# Fitting a helical minibinder to a Spirosoma head-tail adaptor protein

The site on this head-tail adaptor protein from Spirosoma posed a problem of mixed chemistry. Its strands presented small nonpolar side chains and a tryptophan among polar and acidic groups, so a binder had to cover greasy surface without leaving buried polar atoms unpaired. All structures and binding effects here were computed, and none was measured experimentally.

Target sequence: MIKQYPYQLWVLAVAESDVDNQGNFLESESQFVLTASCRDEANTGGQTVQLADSSTIKYDTLIQLPKSCPVIEAGASIKVLDGSTLRVEGIVKRFSRDQLHCRLWV

Starting 64-residue minibinder: NEEIFRRLFEAAQNSSLRGFRRAAREILREANRRGIGPIARRVIRMFYRAVRERERERRHHHHQ

In the starting model, the binder's first helix set E2 against target W10, F5 against Q31 and V33, and F9 against L34, T35 and A36. From its third helix, I39 met target A13 and E29 through Q31, V43 met V33, and M46, F47 and A50 gathered around P70. Binder E57 formed a salt bridge with target K67.

Each variant was built on the running best and compared with it. Substitutions always refer to the binder.

## The central strand and the acidic edge

F5->Y/F9->N ranked far worse than the start. Both phenylalanines had lain on the target strand running through V33 and L34, and the variant could not be placed reliably. Adding a hydroxyl to one ring and replacing the other with a small amide may have made this face too polar.

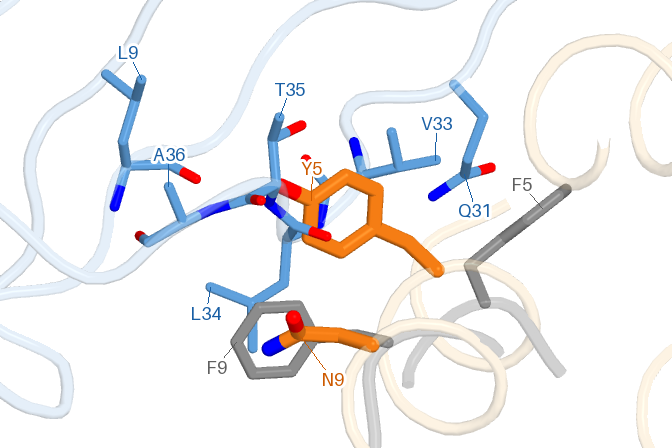
F5->Y/F9->N overlaid on the earlier pose near target Q31 and V33 to A36, with old side chains gray, new ones orange and target residues blue. In every panel, a dashed line is a polar contact in that particular model; the text follows the consensus of the predictions, so the two can differ.

With E2->Q/P38->R, computed binding went up sharply. Q2 kept the contact with target W10 and added a hydrogen bond to the F32 backbone. P38 had made no lasting contact, whereas R38 lay against target A15 and L26, hydrogen-bonded to the backbones of E16 and E27, and formed a salt bridge with E29. Arginine's long, positively charged side chain plausibly suited this acidic edge, although Q2 may have shared the credit. This variant became the running best.

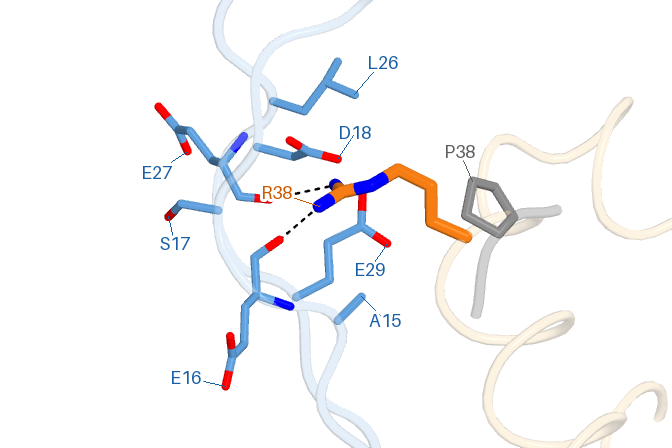
P38->R among target A15, E16, L26, E27 and E29.

F9->S/R42->K was predicted to destabilize the complex greatly. Serine was probably too small to cover target L34 through A36 as F9 had, while lysine kept the charge of R42, which had only grazed target V14. No dependable binding mode emerged.

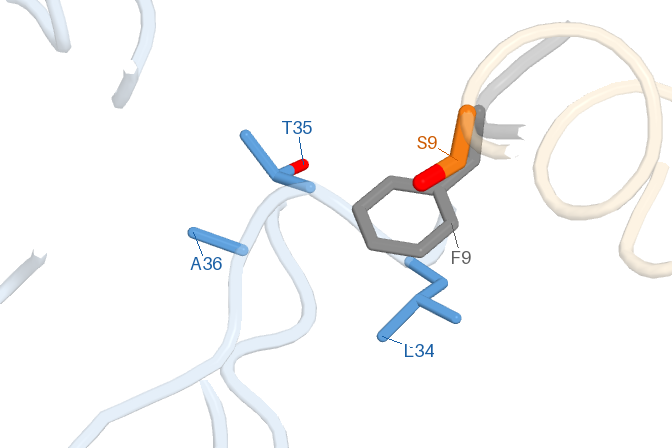
F9->S superimposed on the earlier pose beside target L34, T35 and A36.

R38->Y/R42->N came out far behind in the prediction. The binder's position became uncertain, and two positive charges were gone. Tyrosine could not reproduce R38's salt bridge with target E29, a likelier cost than losing R42's light touch on V14.

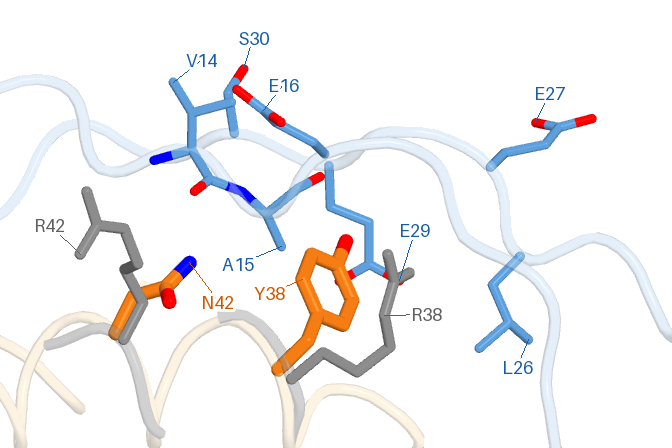
R38->Y/R42->N laid onto the earlier pose near target V14, E16, E27 and E29.

Computed binding went down steeply for F9->L/Q13->K. Leucine preserved the nonpolar character of position 9, yet the model found no convincing arrangement. A broad ring may have mattered over target L34 through A36, though the new charge at position 13, where glutamine had brushed target S68, could also have contributed.

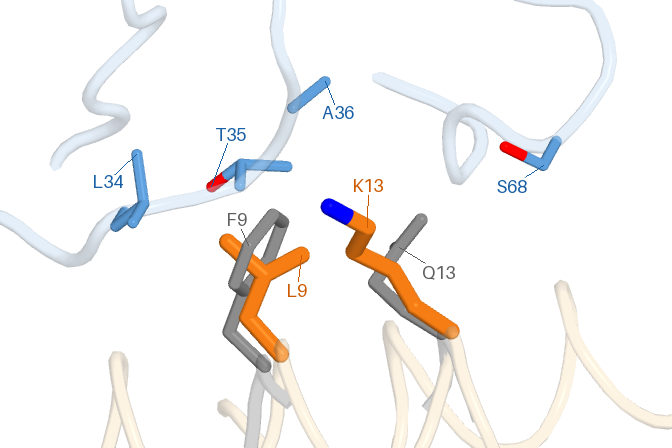
F9->L/Q13->K overlaid on the earlier pose with target L34, T35, A36 and S68.

## The third helix and its neighbors across the sheet

R6->V/I39->Q ranked much worse. R6 had scarcely reached target L34, but I39 had nestled among A13, A15, E29 and S30. An amide near those alanines may have lacked hydrogen-bond partners, though the placement was too uncertain to tell.

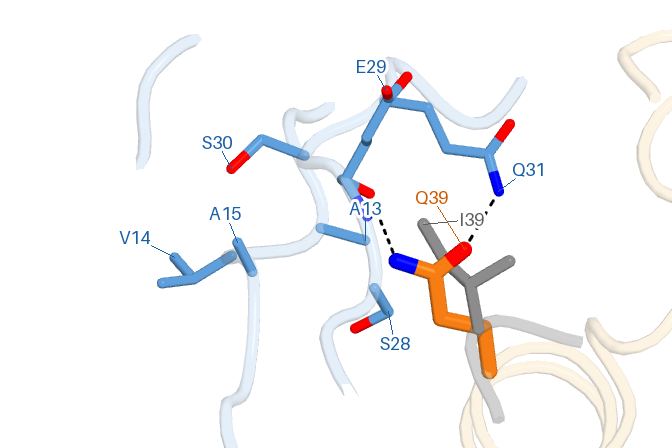
I39->Q near target A13, A15, E29 and S30.

I39->V/F47->Y also fell far behind in the prediction. The shorter V39 lost target A13, A15 and S30, instead touching E29 and Q31 and hydrogen-bonding to E29 through its own backbone. Y47 exchanged packing on target T35 and P70 for a hydrogen bond to the L34 backbone.

Elsewhere, binder N1 gained a hydrogen bond to target Q31, and F5 and R6 reached W10, while the M46–T35, A50–P70 and E57–K67 binder–target contacts disappeared. The new interactions apparently did not repay the lost ones.

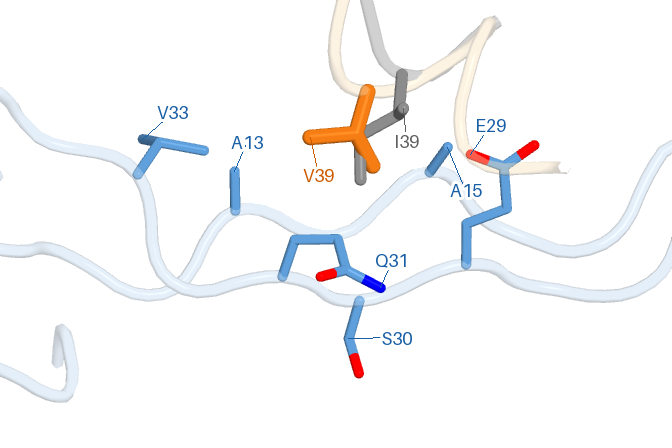
I39->V beside target A13, A15, E29 and Q31.

For F9->W/R38->K, predicted binding went down by a wide margin. W9 covered the same target residues as F9, so its contacts showed no obvious penalty. K38 formed a salt bridge with target D18 but gave up all of arginine's contacts, suggesting that positive charge alone could not replace a guanidinium group donating several hydrogen bonds.

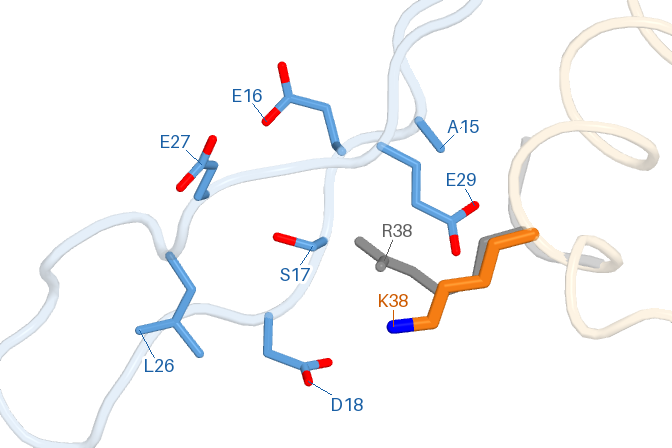
R38->K with target E16, D18, L26, E27 and E29.

F5->T/R38->N was predicted to be strongly destabilizing. Threonine offered less surface to target Q31 and V33, and neutral asparagine was probably too short to span E16, E27 and E29. With no trustworthy model of the complex, the two effects could not be separated.

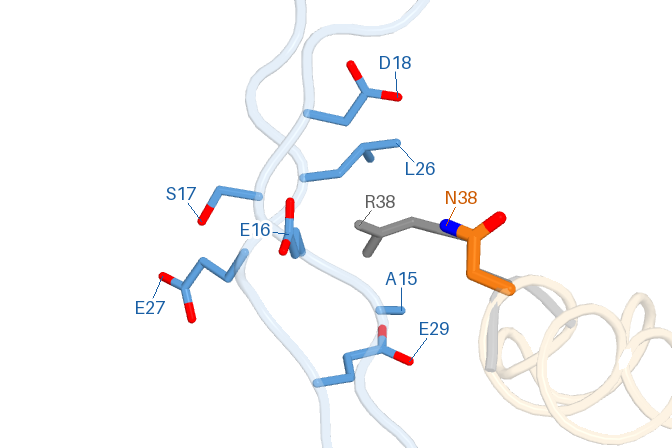
R38->N superimposed on the earlier pose near target E16, E27 and E29.

## Both helices, from V14 to P70

F5->L/Q13->L ranked far below the running best. Q13 had been peripheral, so suspicion fell on the loss of F5's flat ring over target Q31 and V33. The binder had no well-defined position from which to confirm this.

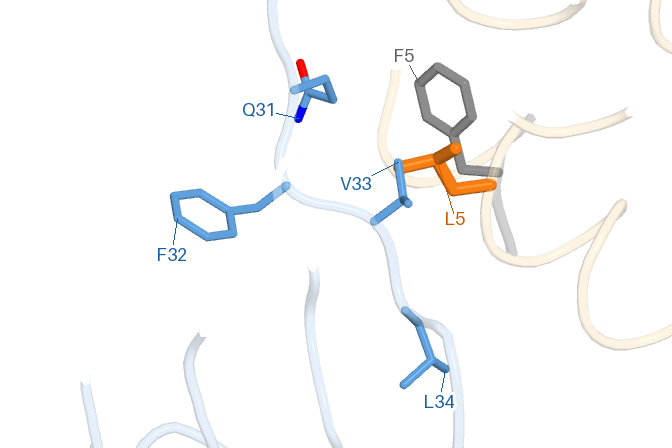
F5->L laid onto the earlier pose along target Q31 to L34.

R42->F/E57->Y brought computed binding down substantially. Two aromatics replaced charged residues, one skimming target V14 and the other paired with K67, and the docking became unreliable. The modest earlier contacts did not readily explain so large a drop.

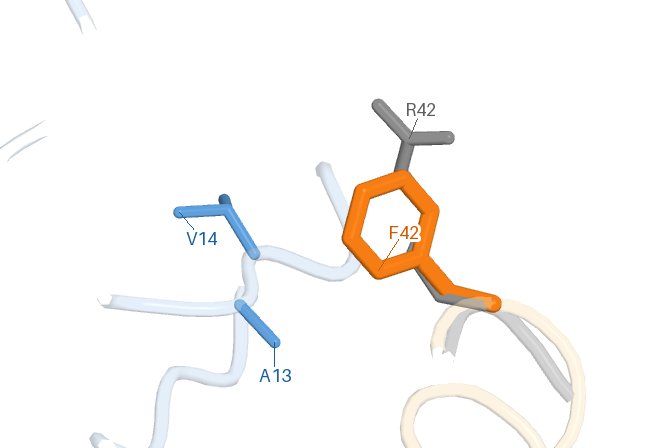
R42->F overlaid on the earlier pose beside target A13 and V14.

F9->E/A50->L came out well behind in the prediction. Glutamate put a charge where a ring had covered target L34 through A36, and leucine may have crowded P70, which A50 had touched. The complex could not be modelled with confidence.

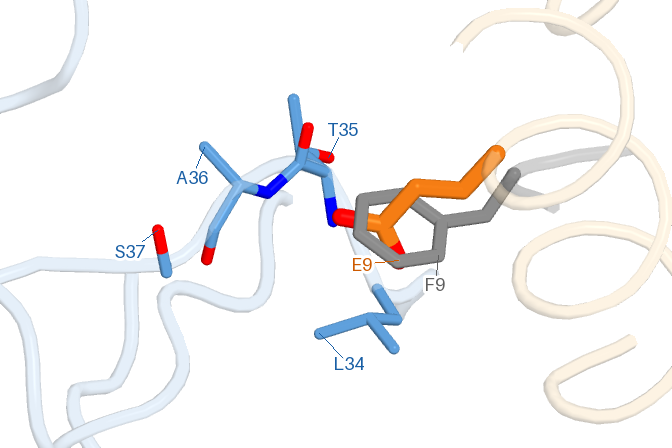
F9->E superimposed on the earlier pose along target L34 to S37.

I39->M/A50->G ranked much worse as well. Flexible methionine may have fitted the patch around target A13 and A15 less snugly than isoleucine, while glycine removed the methyl group facing P70 and could have loosened the helix. No clear binding geometry remained.

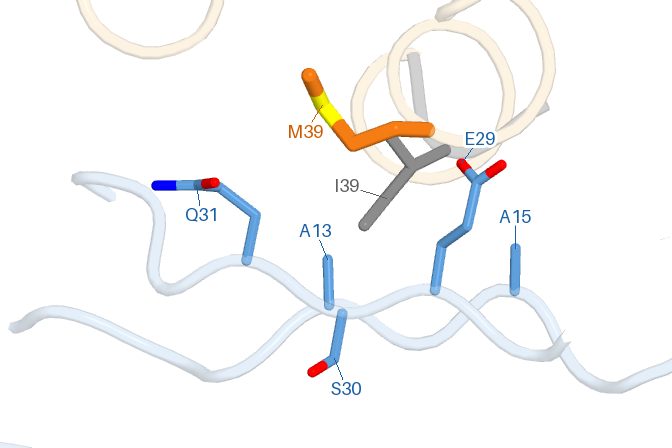
I39->M laid onto the earlier pose near target A13, A15, E29 and S30.

## The acidic edge and the strands around W10

The prediction for F5->V/R38->Y was a large destabilization. The variant surrendered both the ring on target V33 and the arginine paired with E29, and its orientation was unresolved. Either loss might have been enough.

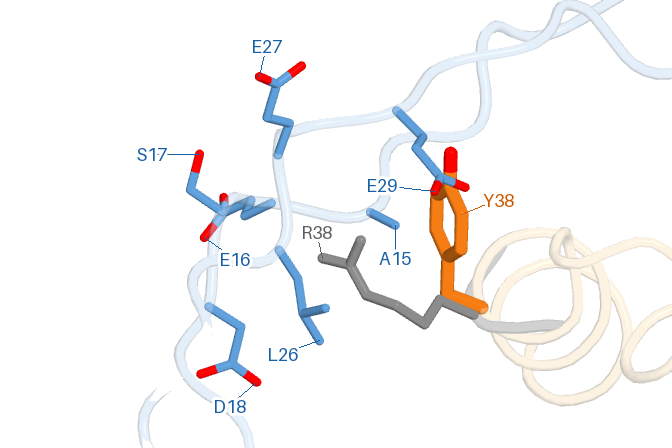
R38->Y overlaid on the earlier pose with target E16, L26, E27 and E29.

Under F5->M/F9->E, computed binding went down heavily. Both rings left the target's Q31 to A36 stretch, and no credible complex was found. Methionine was still nonpolar, but glutamate would probably have been costly to bury beside target L34.

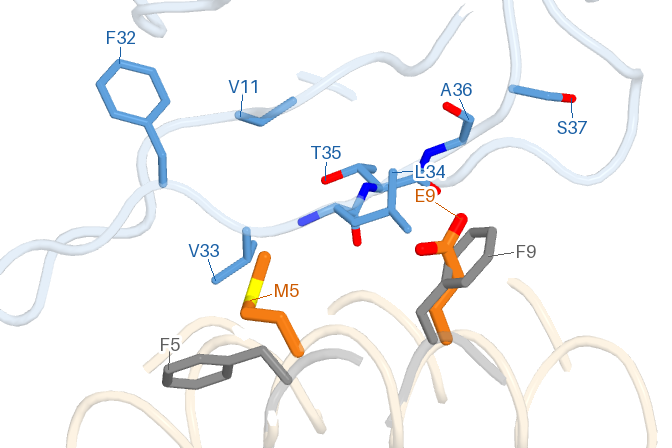
F5->M/F9->E superimposed on the earlier pose along target F32 to S37.

Q2->M/F47->H came out ahead in the prediction. M2 stayed on target W10 without the hydrogen bond to F32, and its sulfur-containing side chain may have suited the indole ring. H47 left target T35 and P70 and only brushed L34.

Binder N1 gained a hydrogen bond to target Q31, F5 and R6 reached W10, and the contacts of A50 with P70 and E57 with K67 were lost. The same shifts had accompanied I39->V/F47->Y, so they alone did not explain the gain; here, however, I39 was retained and M46 stayed on T35. Neither substitution was tested alone, and both were carried forward.

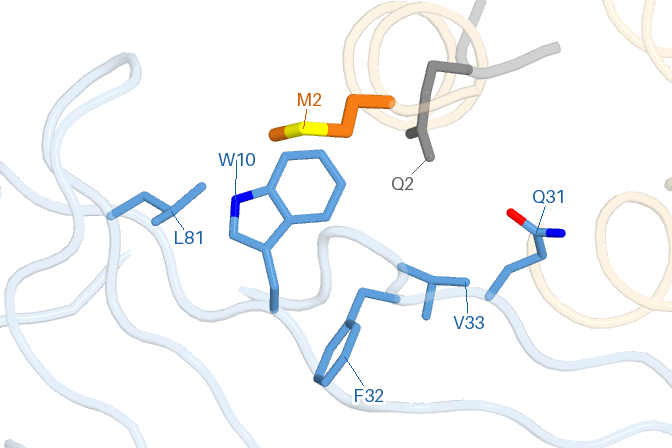
Q2->M near target W10, Q31, F32 and L81.

## The assembled interface

That variant was the overall best. It carried E2->M/P38->R/F47->H relative to the start, ranked far better, and had a confidently predicted interface.

Final sequence: NMEIFRRLFEAAQNSSLRGFRRAAREILREANRRGIGRIARRVIRMHYRAVRERERERRHHHHQ

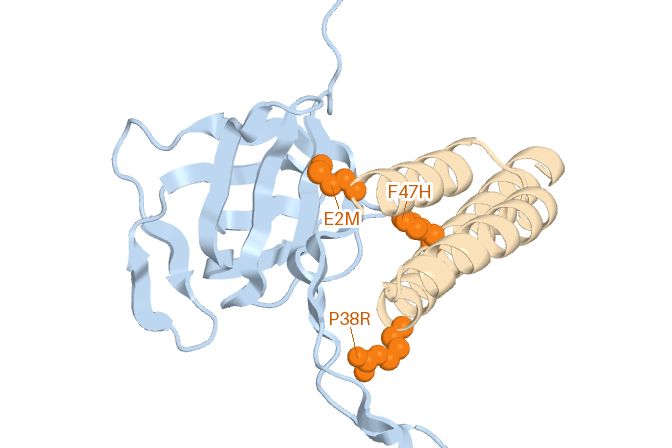
The final complex, with the target pale blue, the binder pale orange and side chains that differ from the start shown as orange spheres.

Because substitutions came in pairs, preferences at single positions remained inferences. The predictions favored phenylalanine at binder positions 5 and 9, covering the target strand from Q31 to A36, with methionine at position 2 joining F5 and R6 around W10. On the third helix, they favored arginine at 38 for target E29 and the E16 and E27 backbones, and isoleucine at 39 against A13 and A15. Nonpolar V43 and M46 covered target V33, T35 and P70, and R42 hydrogen-bonded to the V14 backbone.

The best design did without F47's packing and the salt bridge to target K67. What the predictions argued against was shrinking the two central rings or making them polar, replacing I39 even conservatively, and exchanging R38 for lysine or a neutral side chain.